Designing a Minibinder for a Maleylpyruvate Isomerase Metal-Binding Domain

The target is a mycothiol-dependent maleylpyruvate isomerase metal-binding domain-containing protein from Chloroflexota. Its binding site poses a mixed chemical problem: a greasy patch of tryptophan, phenylalanine and proline lies close to arginine, lysine, glutamate and aspartate. A binder must cover the patch while placing a suitable partner opposite each charge. No binding was measured here; the structures and the effects described are all output from a structure prediction model.

Target sequence: MNDHKMETNINKLKIDLKFAHANFVQVANQLDPNKRCQAGVCGEWSPKDVVSHLVGWDKSLKAFIEDVENFDPPYDADDFNRLSVKSRKHLSWNAVMNELKTNFLDLEQAITTVTPRMKIYNRVMGWLSGRIEDYDLHKSQLEDWL
Starting binder, 69 residues: MLSSFAKFQFFEEAEKYLSDEKLEEIADVVYGMNPKQLVEAIELFEKFKENPEGYDEFMDKLKELKASQ

The two are predicted to dock like this:
């Protein structure tokens, strides 16, 4: 019955997330190259660090969907963010941007496997809502530097 | 920096206490909440866990919270 409830469903969130990601990437591509690794767009983070943070969470959501049984949730979000940034600190801007784009395509594919009948559905819906908000917030932060 | 994970954590906890039918009702309300509303929703849920007979009151307060923006 409620599988076709139209106000909010996973197909709507997939579309919203695709736009949020595309809009972020568009703004990121407009940044002055000299600002890409400059700290301060979000606290101590540079724009590259913001991209690294987004990659970390998108990969984590993908991993959850692909192997629910073995997924270990990152309950300390600040520590997870620190590790996402630290582990990519040695990478170039182009490398983290390519990871963001490539991983996003994989994430979109993983989301297609989630149906309303699945036990994880509401958890995935909640996480997708958060991913959209995260992209929109960071897009706005980068826009301030254009 | 607000975590994008908070709604996942909310539903992960809520499913320990609520039927699938009730989770579906809550999802309709909680999905569109901003972070400030979600903090308050979590507080309401903690009170509900201490008094499970109060589901209808809990749901009413969630709907009021969502509408108050």
């Amino acid at each position: 019955m409620n599988d076709h409830k139209m106000e909010t469903n996973i197909n709507k969130l997939k579309i919203d997330l695709k736009f949020a990601h595309a809009n972020f990437v568009q703004v990121a591509n407009q940044l002055d190259p000299n600002k890409r690794c400059q700290a301060g767009v979000c606290g101590e983070w540079s724009p590259k660090d913001v991209v690294s943070h987004l990659v970390g969470w998108d990969k984590s959501l993908k991993a959850f969907i692909e192997d629910v049984e073995n997924f270990d949730p990152p309950y300390d979000a600040d520590d997870f963010n620190r590790l996402s940034v630290k582990s990519r600190k040695h990478l170039s801007w182009n490398a983290v941007m390519n990871e963001l784009k490539t991983n996003f395509l994989d994430l979109e594919q993983a989301i297609t496997t989630v149906t309303p009948r699945m036990k994880i559905y509401n958890r995935v819906m909640g996480w997708l809502s958060g991913r959209i908000e995260d992209y929109d917030l960071h897009k706005s932060q980068l826009e301030d530097w254009l | 920096m607000l975590s994008s994970f908070a709604k996942f954590q909310f539903f992960e906890e809520a499913e320990k206490y609520l039927s699938d039918e009730k989770l579906e009702e809550i999802a309709d309300v909680v999905y569109g909440m901003n972070p400030k509303q979600l903090v308050e929703a979590i507080e309401l849920f903690e009170k509900f866990k201490e008094n499970p007979e109060g589901y209808d009151e809990f749901m009413d307060k969630l709907k009021e919270l969502k509408a108050s923006q």

On the target, the greasy patch includes Trp57, Phe64, Pro73, Pro74 and Trp127, with Tyr75 beside Pro74 in sequence. Arg123 supplies positive charge; Glu133 and Asp134 supply negative charge. The binder meets this surface with a short opening loop and its first two helices. Each round below edits the baseline, the best design so far.

Round 1. The edit is glutamine 9 to leucine, in the binder's first helix. It is predicted to stabilize the complex. Gln9 makes only slight contact with the target's Tyr75, whereas Leu9 rests firmly against it. A likely reason is that a nonpolar side chain suits the aromatic ring better than a polar amide does. Leu9 joins the baseline.

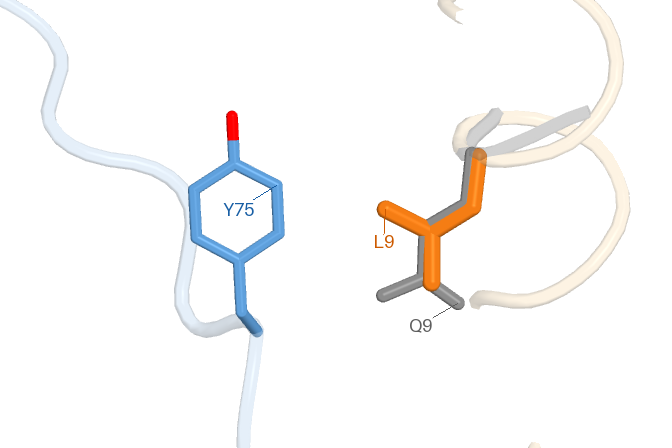
Glutamine 9 to leucine, with the old side chain in gray, the new one in orange and the target's Tyr75 in blue. These views use one predicted model apiece and draw its polar contacts as dashes; a bond that most other predictions lack is treated as absent in the text.

Round 2. Two edits in helix 1 are made together: phenylalanine 5 to leucine and phenylalanine 11 to tryptophan. The pair is predicted to destabilize the complex strongly. In the baseline, Phe5 covers the target's Trp57, Pro73, Pro74 and Trp127, while Phe11 lies against Asn122 and Arg123. With both changed, the model cannot settle on a reliable arrangement, so no new contacts can be read. Altered side-chain size may be to blame, but the pair doesn't show which edit matters more. The baseline stands.

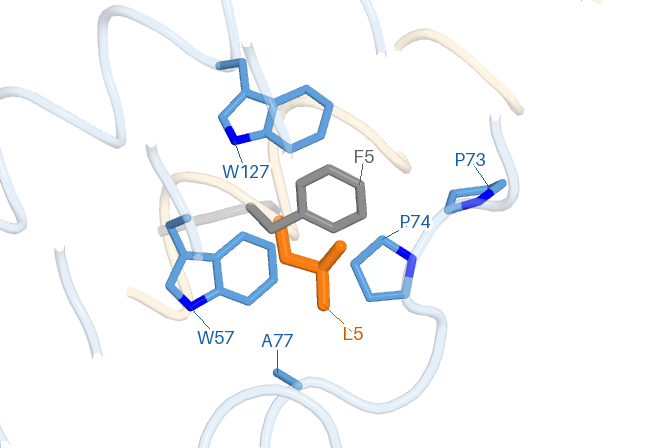
Phenylalanine 5 to leucine, shown near the target's Trp57, Pro73, Pro74, Ala77 and Trp127, from the design that also carries phenylalanine 11 to tryptophan.

Round 3. Serine 4 to glutamine, in the opening loop, is combined with lysine 7 to glutamate, in helix 1. Together they are predicted to destabilize the complex strongly. Ser4 touches the target's Gly130 and Asp134. Lys7 touches Gly126, hydrogen-bonds to Ser129 and forms a salt bridge with Glu133. The edited complex has no dependable modelled position. Glutamate at 7 would set negative charge against the target's Glu133, a plausible source of trouble, although the glutamine's share remains unknown. Neither edit is kept.

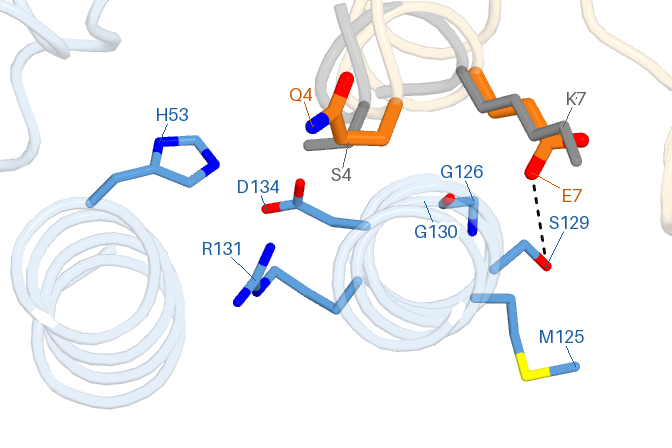
Serine 4 to glutamine and lysine 7 to glutamate, near target residues including Gly126, Ser129, Gly130 and Asp134.

Round 4. Here the edit is glutamate 15 to lysine, further along helix 1. It is predicted to destabilize the complex, and by a large margin. Glu15 lies against the target's Arg123 and forms a salt bridge with it. Lysine reverses the charge, so two positive groups would probably repel each other where opposite charges had attracted. The model gives no trustworthy placement for the variant, and Glu15 stays.

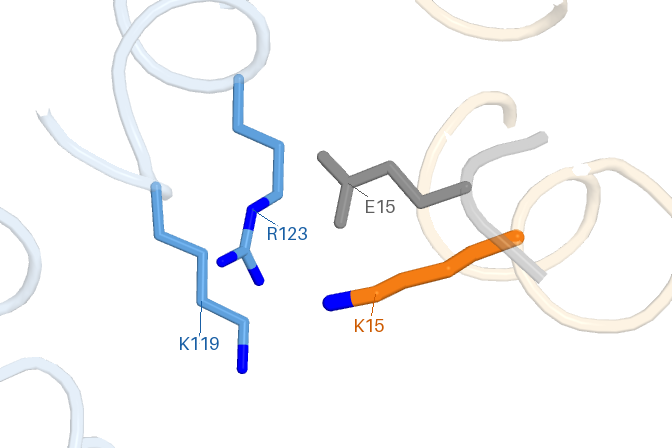
Glutamate 15 to lysine, with the target's Lys119 and Arg123.

Round 5. Glutamate 12 to leucine removes a charge from the middle of helix 1. The complex is predicted to be destabilized, plainly but not drastically. Glu12 hydrogen-bonds to the target's Tyr75 and also touches Tyr75 and Arg123. Leu12 keeps the contact with Arg123 but loses both interactions with Tyr75. Leucine's side chain cannot form a hydrogen bond, which probably accounts for part of the loss. Glu12 remains in the baseline.

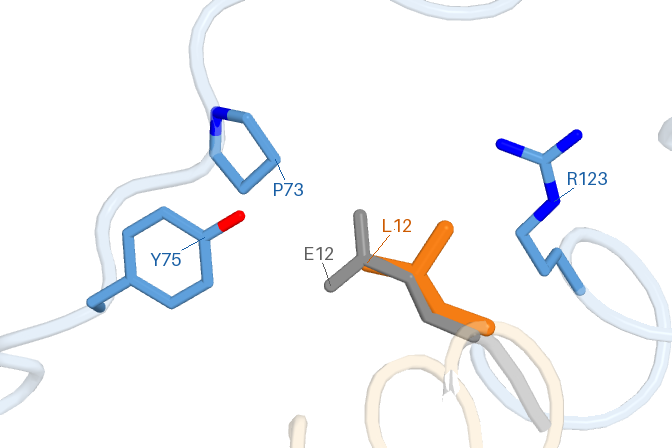
Glutamate 12 to leucine, with the target's Pro73, Tyr75 and Arg123.

Round 6. At the same position, glutamate 12 to aspartate keeps the negative charge but shortens the side chain. It is predicted to destabilize the complex strongly. Glu12's contacts with the target's Tyr75 and Arg123 have no readable replacement, because the variant's position is uncertain. The shorter acid may not reach its partners, which would mean that charge alone is not enough here. Why aspartate fares worse than leucine is not clear from the contacts. The baseline is unchanged.

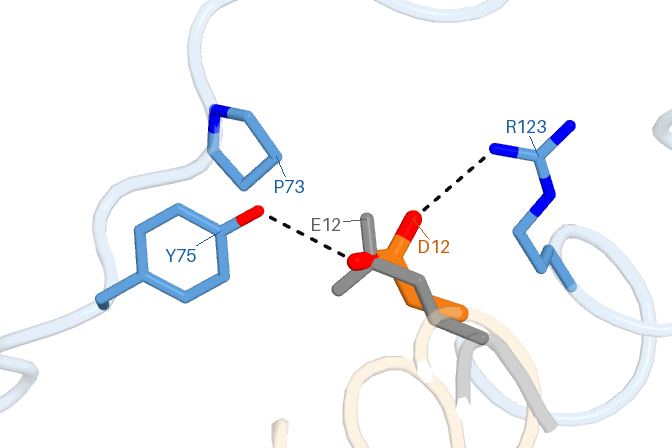
Glutamate 12 to aspartate, with the target's Pro73, Tyr75 and Arg123.

Round 7. Phenylalanine 5 to leucine is now tried alone. By itself it is predicted to destabilize the complex, though less severely than the pair in Round 2. Leu5 still touches the target's Trp57 and Pro74 and adds Tyr75, but it gives up Pro73 and Trp127. Nearby, the binder's Ser3 gains a hydrogen bond to Glu133, and Ser4 gains contact with Trp127 and a hydrogen bond to its backbone. Glu12 loses its interactions with Tyr75. The smaller, non-aromatic leucine probably covers the patch less well, and the new contacts don't make up for it. Phe5 is retained.

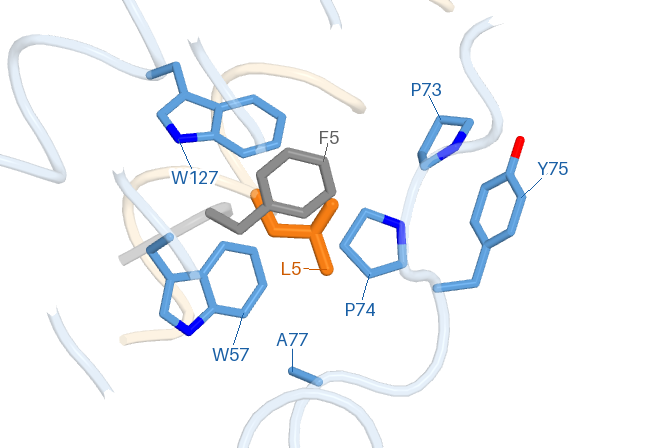
Phenylalanine 5 to leucine as a single edit, with target residues including Trp57, Pro73, Pro74, Tyr75 and Trp127.

Round 8. Attention moves to the second helix with leucine 23 to tryptophan. This edit is predicted to destabilize the complex strongly. Leu23 only grazes the target's Asn122, so little direct contact is at stake. Tryptophan is much larger, and its bulk may disturb the fit between the two proteins. No reliable arrangement emerges to test that idea, and Leu23 stays.

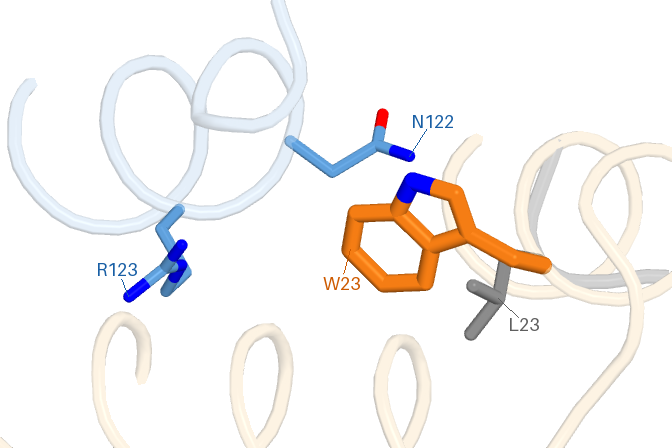
Leucine 23 to tryptophan, with the variant laid onto the earlier design's pose beside the target's Asn122 and Arg123.

Round 9. Phenylalanine 8 to methionine exchanges an aromatic ring in helix 1 for a flexible nonpolar chain. It is predicted to destabilize the complex. Phe8 touches the target's Phe64, Pro73, Arg123 and Trp127, a largely aromatic and greasy setting. Methionine is nonpolar too, so the missing ring is a reasonable suspect. The model is unsure where the edited binder sits, and the baseline keeps Phe8.

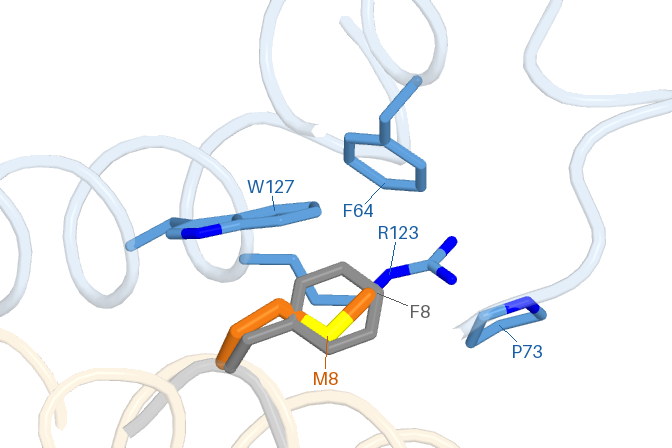
Phenylalanine 8 to methionine, with the target's Phe64, Pro73, Arg123 and Trp127.

Round 10. The edit lysine 7 to phenylalanine replaces a charged side chain in helix 1 with an aromatic one. A strong destabilization of the complex is predicted. Lys7 forms a salt bridge with the target's Glu133, hydrogen-bonds to Ser129 and touches Gly126. Phenylalanine has no charge to offer Glu133, which probably matters here as it may have in Round 3. The variant's own contacts cannot be read with confidence. Lys7 stays.

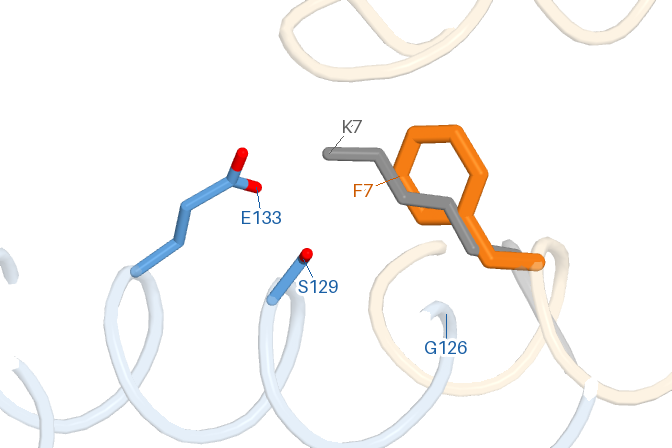
Lysine 7 to phenylalanine, with the target's Gly126, Ser129 and Glu133.

Round 11. Methionine 1 to lysine, at the start of the opening loop, is paired with glutamate 24 to tyrosine in helix 2. The pair is predicted to stabilize the complex. Neither Met1 nor Lys1 holds a lasting contact with the target. Glu24 has none in this baseline either, but Tyr24 rests against the target's Met6 and Asn122, and its side chain hydrogen-bonds to the backbone of Pro116. The new contacts suggest that tyrosine contributes, though the two edits are never separated. Both enter the baseline beside Leu9.

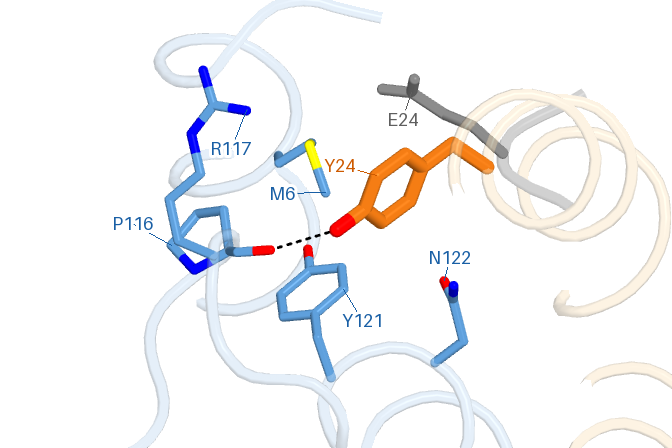
Glutamate 24 to tyrosine, with target residues including Met6, Pro116, Tyr121 and Asn122, in the design that also carries methionine 1 to lysine.

Round 12. In the opening loop, the edit is serine 4 to proline. It is predicted to destabilize the complex. Pro4 touches the same target residues as Ser4, Gly130 and Asp134. The one recorded loss is elsewhere, where the binder's Asp28 no longer touches the target's Met1. These contacts do little to explain the result. Ser4 remains.

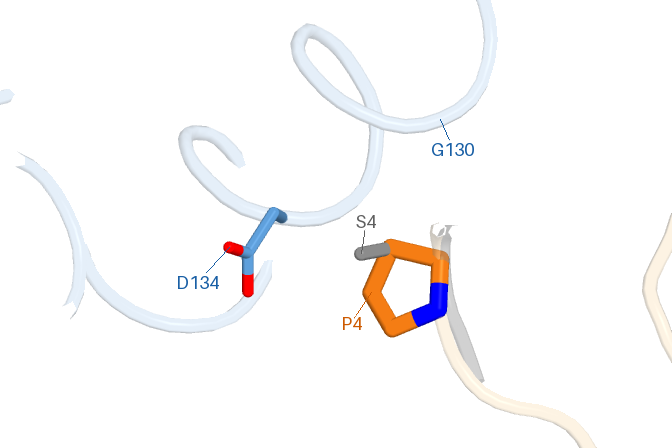
Serine 4 to proline, with the target's Gly130 and Asp134.

Round 13. Tyrosine 31 to valine trims a large side chain at the end of helix 2. It is predicted to stabilize the complex by a wide margin. The backbone of residue 31 hydrogen-bonds to the target's Ser129 before and after the edit. What is new is the side chain's contact with the target's Met125. A compact nonpolar group probably suits that nonpolar neighbor better than the larger tyrosine, with its polar hydroxyl. Val31 joins Lys1, Leu9 and Tyr24 in the baseline.

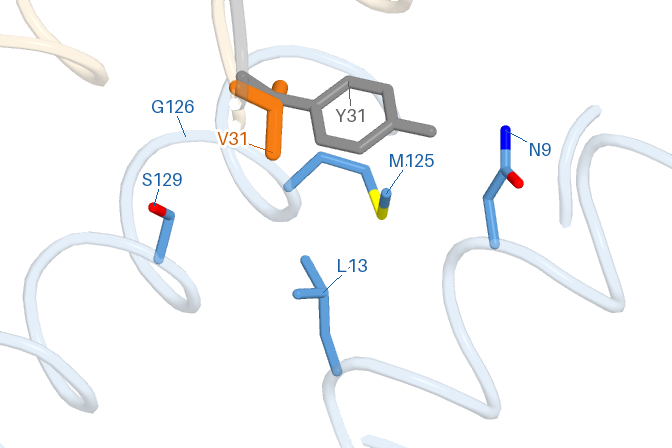
Tyrosine 31 to valine, with target residues including Leu13, Met125, Gly126 and Ser129.

Round 14. Leucine 23 to alanine shrinks the side chain at a position already tested with tryptophan. The predicted stability of the complex is about the same. Ala23, like Leu23, only grazes the target's Asn122. The binder's Ala27 gains contact with Asn122, while Tyr24 loses its hydrogen bond to the backbone of Pro116. The small size of alanine appears tolerable here, but the edit is not carried forward.

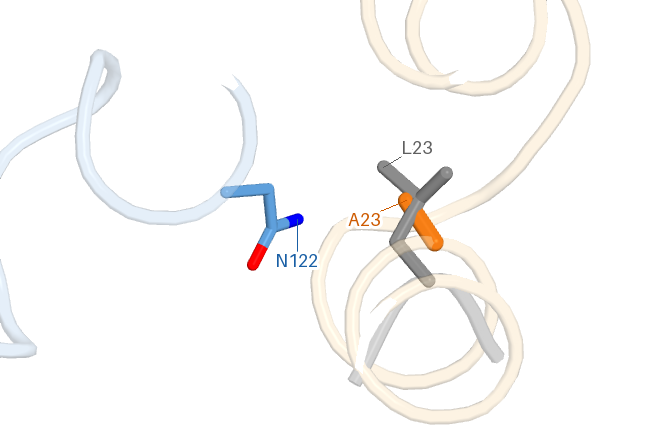
Leucine 23 to alanine, with the target's Asn122.

Round 15. Glycine 32 to lysine adds a long, charged side chain in the loop after helix 2. It is predicted to leave the stability of the complex essentially unchanged. Neither residue makes a steady contact with the target, which fits the flat result. Gly32 is kept.

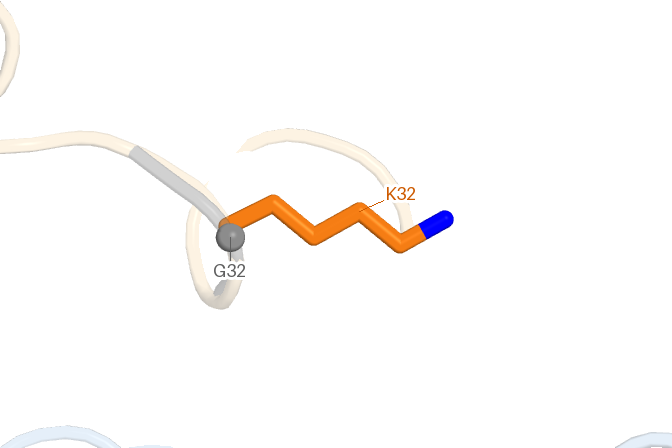
Glycine 32 to lysine, with no target residue close enough to be drawn.

Round 16. Phenylalanine 5 to tryptophan keeps an aromatic side chain in helix 1 but enlarges it. The edit is predicted to destabilize the complex strongly. Phe5 covers the target's Trp57, Pro73, Pro74 and Trp127, and the model finds no secure placement once tryptophan takes over. The larger ring system may not fit. Since leucine is also unfavorable here, size seems to matter in both directions. Phe5 stays.

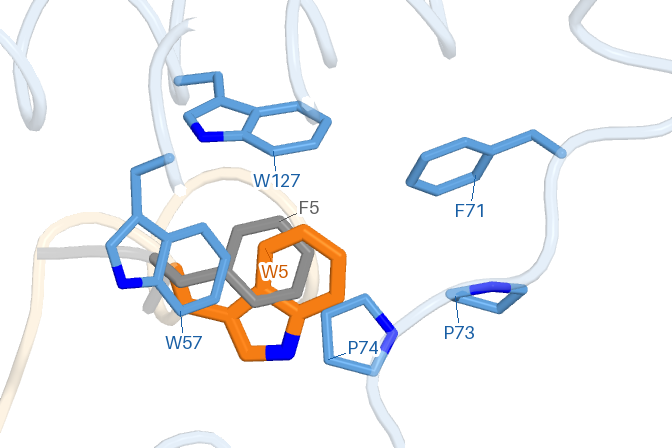
Phenylalanine 5 to tryptophan, with target residues including Trp57, Pro73, Pro74 and Trp127.

Round 17. Glutamate 12 to aspartate is tested on the current baseline, which now has Lys1, Tyr24 and Val31 as well as Leu9. It is predicted to destabilize the complex strongly, as it did in Round 6. Glu12 still hydrogen-bonds to the target's Tyr75 and touches Arg123, and the aspartate variant again lacks a dependable position. Insufficient reach remains a plausible reason, and the other edits do not rescue it. The baseline keeps Glu12.

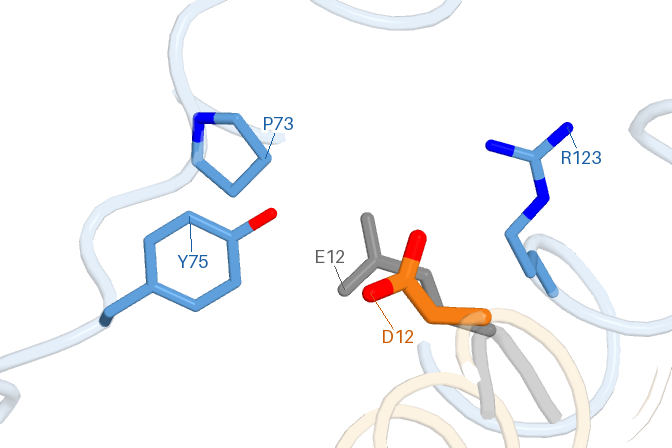
Glutamate 12 to aspartate, with the variant laid onto the earlier design's pose near the target's Pro73, Tyr75 and Arg123.

The best design overall is therefore the baseline set in Round 13. It differs from the start by Lys1, Leu9, Tyr24 and Val31, and its complex is predicted to be far more stable.

Final binder: KLSSFAKFLFFEEAEKYLSDEKLYEIADVVVGMNPKQLVEAIELFEKFKENPEGYDEFMDKLKELKASQ

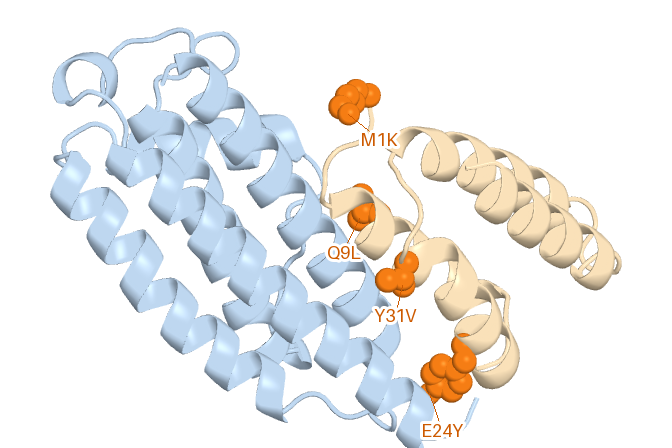
The whole final complex, with the target in pale blue, the binder in pale orange and the side chains that differ from the start as orange spheres.

What does this target want from a binder? The predictions favor an aromatic anchor at helix 1 positions 5 and 8, facing the patch around Trp57, Pro73 and Trp127. Phenylalanine is the best choice tested at both; at position 5, leucine and tryptophan each do worse. Position 9 favors a nonpolar side chain against Tyr75. Phe11 touches Asn122 and Arg123, but its only replacement came with a second edit, so its own importance is unsettled.

Charges need matching partners. Position 7 favors lysine, opposite Glu133, and position 15 favors glutamate, opposite Arg123. Position 12 favors glutamate in particular, since neither leucine nor the shorter aspartate serves in its place. In the opening loop, serine 4 is preferred to proline, for reasons the contacts leave open.

On helix 2, position 31 favors compact, nonpolar valine beside Met125. Tyrosine at 24 looks useful near Met6, Asn122 and Pro116, with the reservation that it arrived together with Lys1. Position 23 accepts leucine or alanine but not tryptophan, and position 32 seems indifferent to the one change tried. The choices to avoid are reversed charges opposite Arg123, loss of the positive charge facing Glu133, and added bulk at positions 5 and 23.